Reading a nanobody interface on a Paenibacillus rigui stress-response barrel protein

One tryptophan stands out on the surface explored here. It sits near the end of a helix, among valines, a histidine and charged neighbours, and a binder must decide how to meet it. The target is the stress-response A/B barrel domain-containing protein from Paenibacillus rigui, or possibly one domain of it. The binder is a nanobody of 117 residues.

Target sequence: MNTNIAHTVFFKLRFAPQSAEAETFLHSSASTLTEIPNVLHFQVLKQQSGKNPYDYGFYMEFANQADYDSYNVHPVHVQYVEEVWKRDVTDFQEIDYTVIAAPGSSR
Starting nanobody: QVQLQESGGGLVQPGGSLRLSCAASGSISEYNVMGWYRQAPGKQREPVAISSYRNGTYYAEPVKGRFTISRDNAQNKVYLQMNSLKPEDTAVYYCWLLDFVTLLGSWGQGTQVTVSS

This is the structural model for those sequences.
Amino acid sequence: MNTNIAHTVFFKLRFAPQSAEAETFLHSSASTLTEIPNVLHFQVLKQQSGKNPYDYGFYMEFANQADYDSYNVHPVHVQYVEEVWKRDVTDFQEIDYTVIAAPGSSR
Amino acid sequence: QVQLQESGGGLVQPGGSLRLSCAASGSISEYNVMGWYRQAPGKQREPVAISSYRNGTYYAEPVKGRFTISRDNAQNKVYLQMNSLKPEDTAVYYCWLLDFVTLLGSWGQGTQVTVSS
């Protein structure tokens, strides 16, 4: 059973969806955040439905709470939040998960 | 708004110790980081030590093994124990907080630490 913590954020940007500015934000964010140690399985996500207003998401995992805490205090992360995230993200929702059941999974 | 109040700076000889304290007042979620930055004359402000609500810690390389950050979550206080102080540690030390839920960031007014013979 996967015991990693899944950290997810779903968000809107101040830029039009699919604009050059949105694409730059997504690429630079992925580059910056994956430089931080212990970030696993980082994914940039685009919403496929209209069920809520969040156009994009980030998904990542940490092996345990200590690794997640290390990410949160890392100066690259805190600088990114204050200088990039706050500037460009107009609305977001964060949800963190752990797996409590994985029926049919071999891993 | 969140207000931060530092204390504990001063003048100390090389090899000495100081303990900085910082209290946060205002509405703060438990999803925050608090810590210390410093700024020496003519240099940019730099992170020194940062602590999460759940005891995650970061230390800048020059202070590892000499400085210890700790928190009192019930009172939203953070402490920096500074041992084996060196002249290079001379700076204004700023308490800092970032709340990940509200994105509120706040800085203290700073406290001077001077390490001199």

All structures and outcomes below come from computation; no assay has tested any of them.

The tryptophan is the target's Trp85. In the starting model, the binder's Leu103, in CDR3, lies against Trp85, Lys86 and Phe92, and its backbone hydrogen-bonds to Lys86. Elsewhere in CDR3, Trp96 and Leu98 cover Val78 and Glu82, while Phe100 reaches Asn72, His77 and Val81. Val33 in CDR1 and Ile50 and Tyr58 in CDR2 gather around the target's Val73, and Arg54 in CDR2 touches Gln65. Nearly all of this surface is helical; Phe92 is on a strand.

Each trial changes the current lead, meaning the best design so far, which at first is the starting nanobody. Replacements are carried forward only when the prediction improves.

Trial 1. Would you say that R54N in CDR2 together with L98Y in CDR3 is a gain or a loss for binding? Result: seemingly a loss, and a large one. The current lead stays. Before the change, Arg54 touches the target's Gln65, and Leu98 lies against Val78, Val81 and Glu82. Afterwards the model finds no dependable placement for either new residue. Asn54 is shorter and uncharged, and Tyr98 puts a polar, bulkier ring where a greasy chain sat; either could plausibly hurt, and the pair cannot say which does.

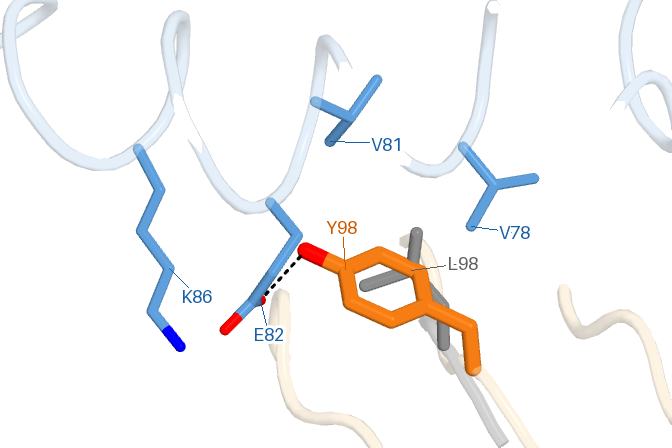
L98Y in close-up, with the old side chain gray, the new one orange, and the target's Val78, Val81, Glu82 and Lys86 blue. Dashes in these pictures mark polar contacts in a single prediction; only those that persist from model to model count as bonds in the text.

Trial 2. Is the variant with S52N and Y58A, both in CDR2, predicted to strengthen or weaken binding to the target? Result: predicted to weaken it severely, so the current lead is unchanged. Ser52 only grazes the target's Asp69 and Val73, whereas Tyr58 rests firmly against Val73 and Pro75. With both replaced, neither position has a trustworthy pose. Losing the aromatic ring at 58 is a likely contributor, but with two replacements made at once the blame stays shared.

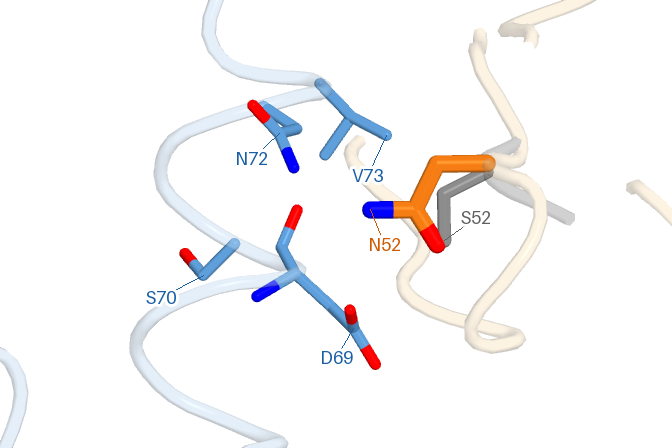
S52N laid onto the earlier design's pose, near the target's Asp69, Ser70, Asn72 and Val73.

Trial 3. Does L103M, in CDR3, strengthen or weaken the modelled complex? Result: it weakens it, by a plain margin in the prediction. Leu103 is kept. The backbone hydrogen bond to the target's Lys86 survives, as does side-chain contact with Lys86 and Phe92, but contact with Trp85 disappears. Elsewhere, the binder's Trp96 no longer lies against Glu82. Methionine is just as greasy, so the likelier problem is its longer, more flexible shape.

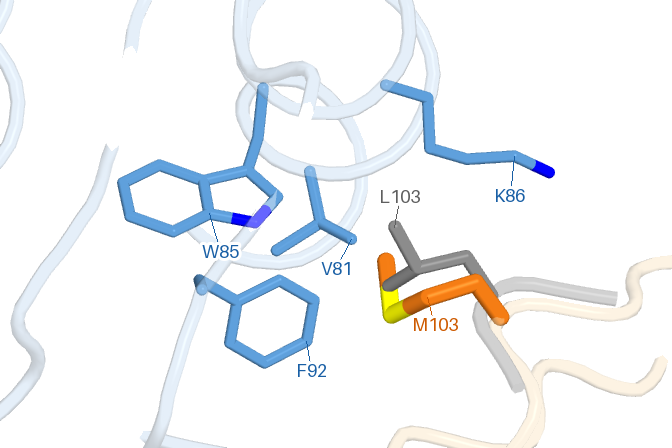
L103M beside the target's Val81, Trp85, Lys86 and Phe92.

Trial 4. In your view, is the F100G variant, changed in CDR3, a gain or a loss for binding? Result: seemingly a heavy loss, and the current lead stands. Phe100 covers the target's Asn72, His77 and Val81. Glycine has no side chain to cover anything, and the model no longer places the residue with confidence. The missing ring is the probable reason.

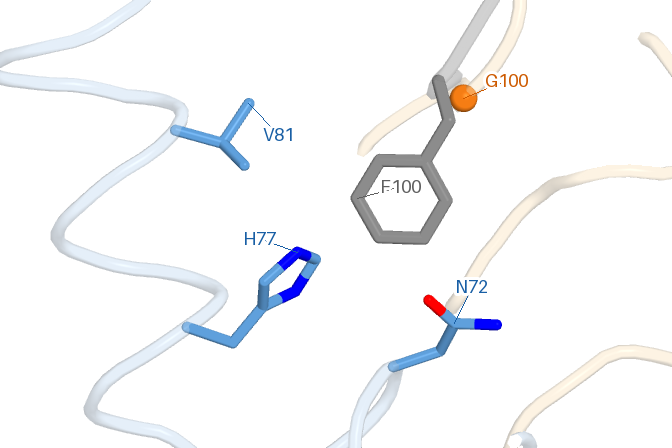
F100G at the target's Asn72, His77 and Val81.

Trial 5. Is Y58S, a lone replacement in CDR2, predicted to strengthen or weaken binding? Result: predicted to weaken it greatly; Tyr58 remains. This residue's ring rests on the target's Val73 and Pro75. Serine is small and polar, and no reliable pose emerges with it. Here nothing else changes, so the loss belongs to position 58, probably because serine cannot cover those two greasy residues.

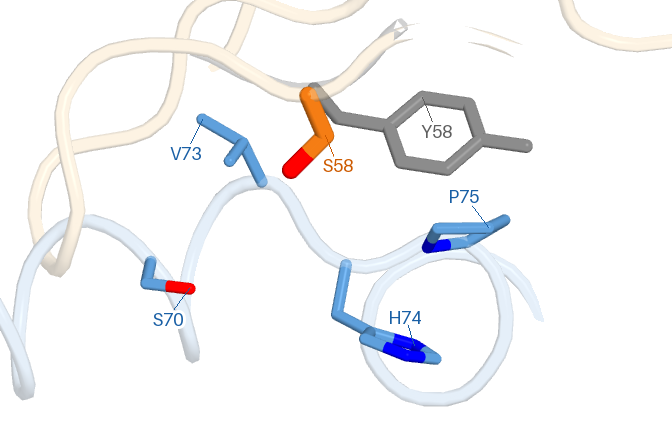
Y58S laid onto the earlier design's pose, near the target's Ser70, Val73, His74 and Pro75.

Trial 6. Does L103D, back at the CDR3 position facing Trp85, strengthen or weaken the complex? Result: it weakens it, and the predicted drop is large. The current lead does not change. Leucine's contacts with the target's Trp85, Lys86 and Phe92 give way to a residue the model cannot place dependably. A negative charge might be expected to welcome Lys86, yet that attraction evidently does not rescue the model. Putting a charge beside two aromatic residues is the likely cost.

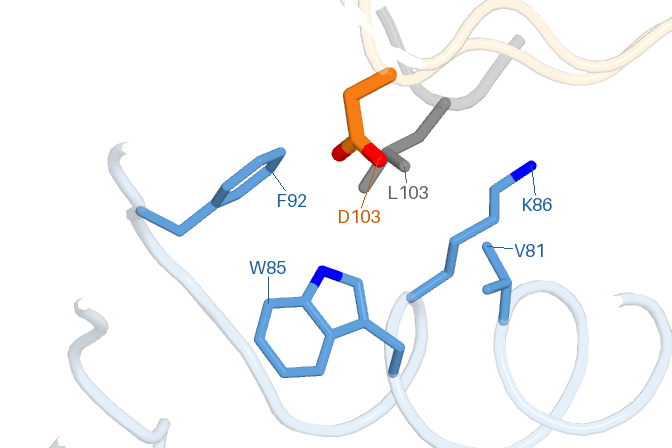
L103D beside the target's Val81, Trp85, Lys86 and Phe92.

Trial 7. Would you call the G56L variant, altered in CDR2, a gain or a loss for binding? Result: seemingly a large loss, so Gly56 stays in the current lead. Glycine only brushes the target's Asp69 and Val73. Leucine makes more contact, lying against Ala66, Asp69 and Ser70, but other contacts vanish: Trp96 with Glu82, and Phe100 with Val81. The added bulk probably disturbs the fit of CDR3, a reminder that more local contact is not always better.

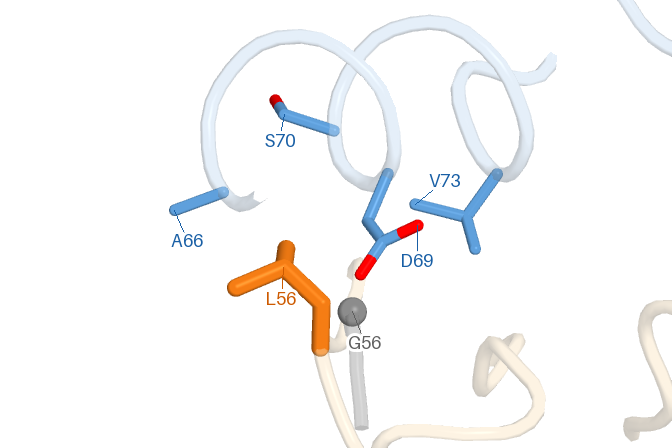
G56L near the target's Ala66, Asp69, Ser70 and Val73.

Trial 8. Is the F100I variant, in CDR3, predicted to strengthen or weaken binding to the target? Result: predicted to weaken it by a wide margin; Phe100 is retained. Isoleucine still touches the target's Asn72, but contact with His77 and Val81 is gone. Isoleucine is greasy too, so greasiness alone does not seem to be enough here. A flat aromatic ring appears to matter.

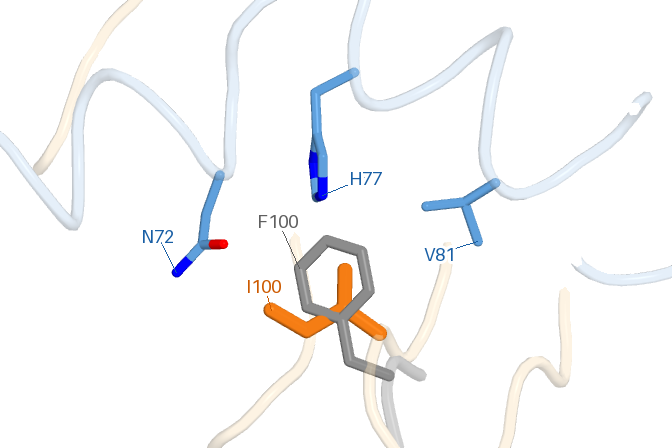
F100I at the target's Asn72, His77 and Val81.

Trial 9. Does L103Y, in CDR3, strengthen or weaken the predicted complex? Result: it weakens it, plainly but not drastically, and the current lead holds. Tyr103 keeps the backbone hydrogen bond to the target's Lys86 and still meets Trp85 and Phe92, while adding Val81. Val33 also gains Asn72. Against that, Trp96 loses its contact with Glu82. The contacts at 103 look healthy, so they do not explain the result; the ring's extra size may be straining its surroundings.

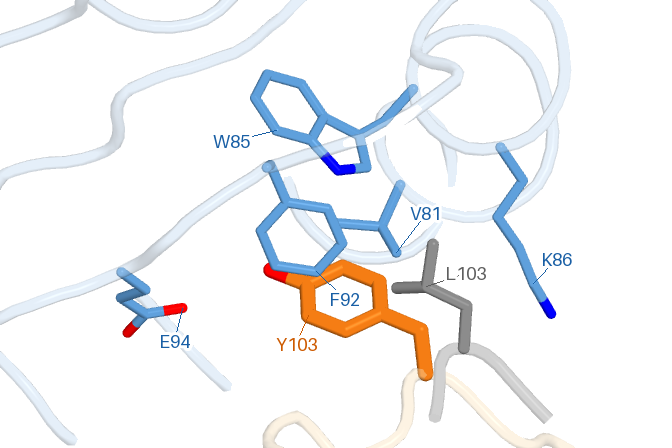
L103Y near the target's Val81, Trp85, Lys86, Phe92 and Glu94.

Trial 10. Is the G105S variant, changed near the end of CDR3, a gain or a loss for binding, would you say? Result: seemingly a gain, and G105S joins the current lead. Gly105 barely meets the target's Glu82 and Lys86. Ser105 hydrogen-bonds to both. A small polar side chain probably suits this charged pair, offering hydrogen bonds without much added bulk.

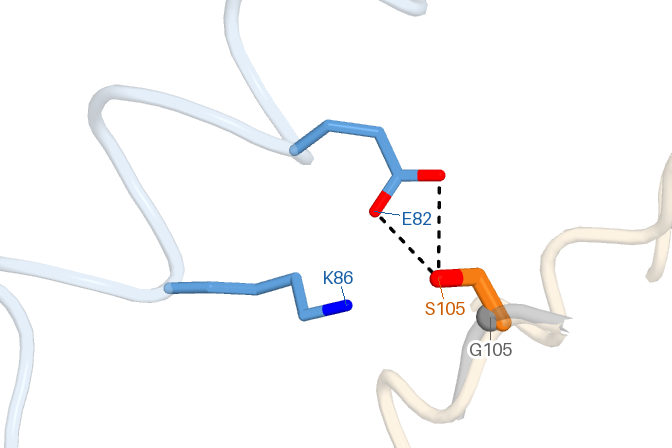
G105S beside the target's Glu82 and Lys86.

Trial 11. With Ser105 now in place, is Y58W in CDR2 predicted to strengthen or weaken binding? Result: neither; predicted binding stays about the same, and Tyr58 is kept. Trp58 lies against the target's Val73 and Pro75 just as tyrosine does, though the binder's Pro47 loses its contact with Pro75. One large aromatic side chain seems able to stand in for another here.

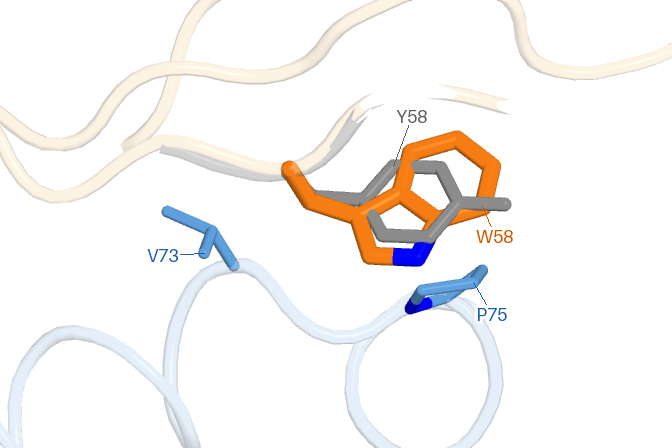
Y58W against the target's Val73 and Pro75.

Trial 12. Does S52M, in CDR2, strengthen or weaken the modelled complex? Result: it weakens it, with a large predicted loss. Ser52 stays in the current lead. Serine only skims the target's Asp69 and Val73, while methionine lies against both and against Asn72 as well. The richer contacts do not account for the loss. Perhaps the longer side chain takes up room that the neighbouring residues need.

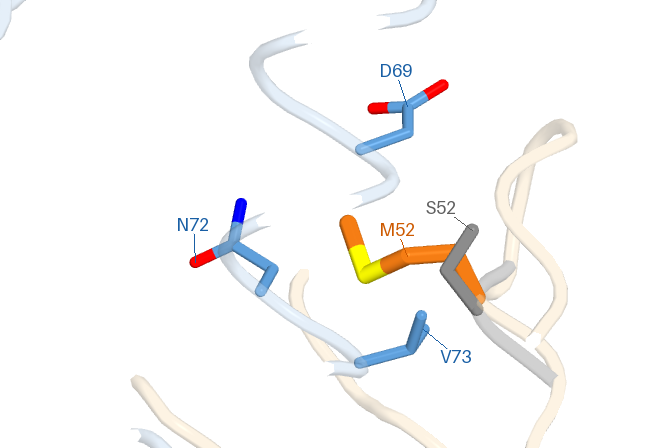
S52M near the target's Asp69, Asn72 and Val73.

Trial 13. Would you judge the V33M variant, in CDR1, a gain or a loss for binding? Result: seemingly a severe loss, leaving the current lead as it is. Val33 lies against the target's Val73. With methionine the model offers no dependable pose. Both side chains are greasy, so size is the likelier trouble: this spot seems to favour something compact.

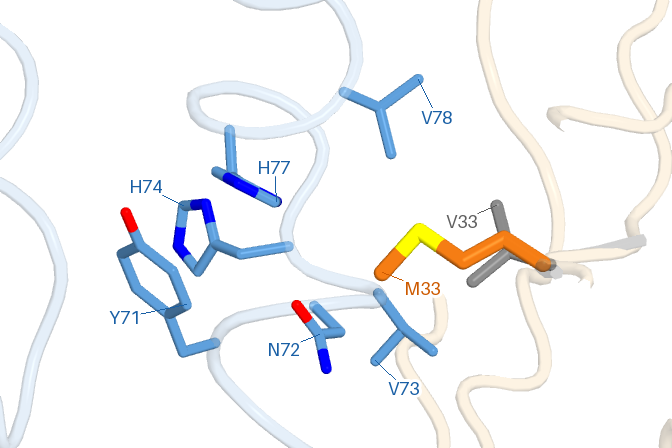
V33M laid onto the earlier design's pose, near the target's Tyr71, Asn72, Val73, His74, His77 and Val78.

Trial 14. Is the variant with G56A in CDR2 and F100Y in CDR3 predicted to strengthen or weaken binding to the target? Result: predicted to strengthen it, and both replacements enter the current lead. Ala56 now lies against the target's Asp69, which glycine merely grazed. Tyr100 keeps phenylalanine's contacts with Asn72, His77 and Val81, and its side chain adds hydrogen bonds to His77 and to the backbone of Asn72. Two contacts drop out, Pro47 with Pro75 and Leu103 with Trp85. Tyrosine's added polar group is an appealing explanation, but the two replacements arrive together and the credit cannot be divided.

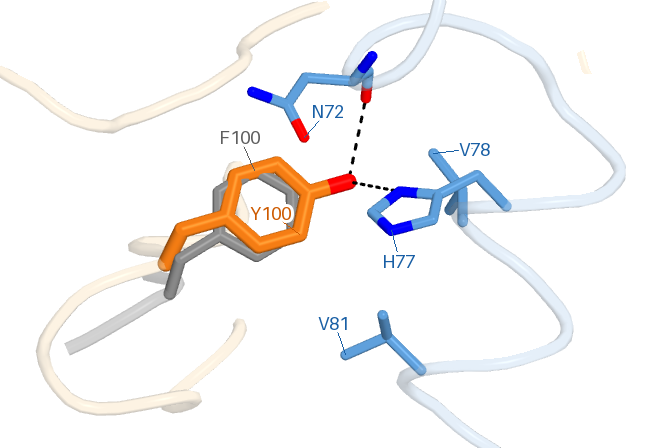
F100Y at the target's Asn72, His77, Val78 and Val81.

Trial 15. Does L103G, in CDR3, strengthen or weaken the complex with the target? Result: it weakens it, plainly, according to the prediction. Leu103 survives again. In the current lead, leucine lies against the target's Lys86 and Phe92 and its backbone hydrogen-bonds to Lys86. Glycine keeps only a faint touch on Lys86. Without a side chain there is little to cover this patch, which probably explains the loss.

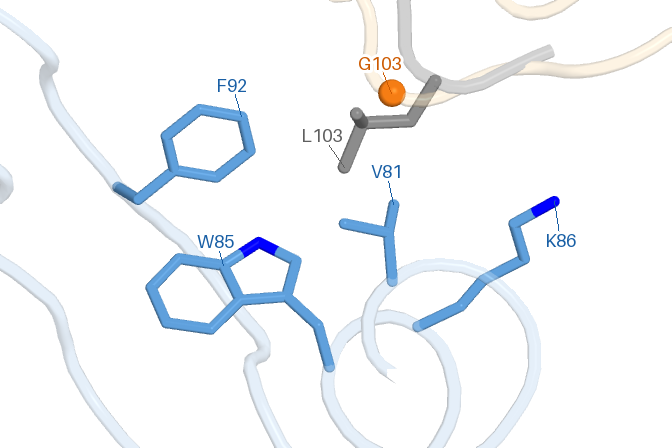
L103G beside the target's Val81, Trp85, Lys86 and Phe92.

Trial 16. Is the V101S variant, also in CDR3, a gain or a loss for binding, in your view? Result: seemingly neither; a wash, so Val101 is kept. Neither valine nor serine makes a lasting contact with the target. Swapping a greasy side chain for a polar one probably matters little where the target is out of reach.

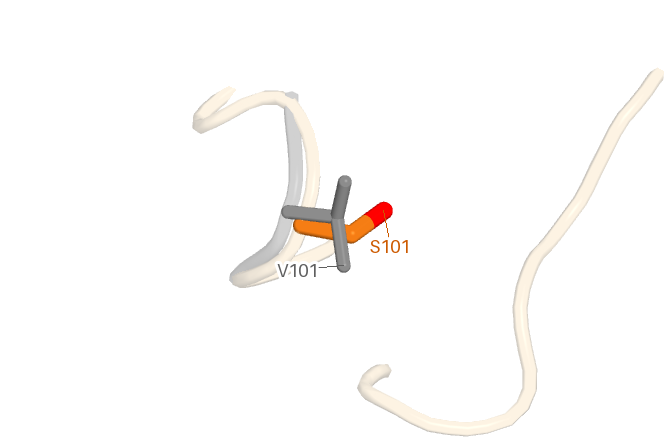
V101S, at a position with no target residue close enough to be drawn.

The trials end here, and the best design is the one that emerges from trial 14. It carries G56A, F100Y and G105S, and its predicted binding is far stronger than that of the starting nanobody.

Final nanobody: QVQLQESGGGLVQPGGSLRLSCAASGSISEYNVMGWYRQAPGKQREPVAISSYRNATYYAEPVKGRFTISRDNAQNKVYLQMNSLKPEDTAVYYCWLLDYVTLLSSWGQGTQVTVSS

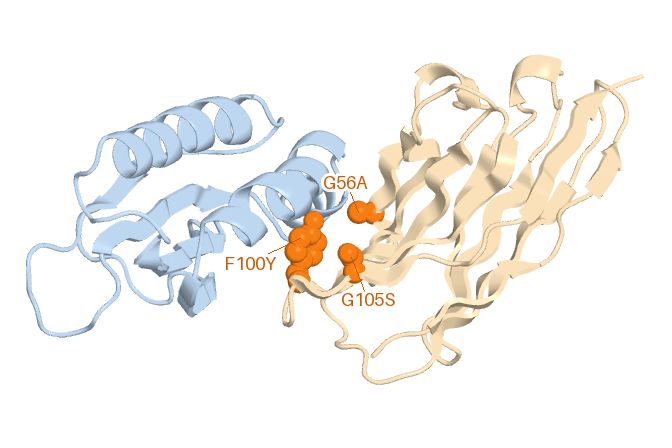
The whole final complex, with the target pale blue, the binder pale orange, and the side chains that differ from the start shown as orange spheres.

What does this target want from a binder? The predictions favor a greasy core with a few well-placed polar contacts around it. At the target's Val73, they favor a compact Val33, since methionine there fares far worse, along with Ile50, which is never varied. Position 58 wants a large aromatic side chain over Val73 and Pro75: tyrosine and tryptophan do equally well, while serine fails alone and alanine fails in a pair.

Position 100 also wants an aromatic ring, against Asn72, His77 and Val81. Glycine and isoleucine are both poor there. Tyrosine looks best because it adds hydrogen bonds, though its gain comes together with G56A. Position 103 favors leucine near Lys86 and Phe92; methionine, tyrosine and glycine are worse, and aspartate is worse still.

At 105, a small polar serine suits Glu82. At 56, the advice is to stay small: leucine is harmful, and alanine is acceptable at least alongside F100Y. Position 52 likewise seems to favor serine over methionine, while asparagine is tried only in a failing pair. In the final model, Arg54 forms a salt bridge with Asp69, and Trp96 and Leu98 cover Val78 and Val81, with Trp96 also hydrogen-bonding to Glu82. These three look worth keeping, but no trial isolates any of them. Position 101 appears free to vary, at least to serine.

Above all, the predictions warn against bulk in the tight CDR2 spots, even when it brings new contacts, and against removing the side chains that cover the target's greasy patches.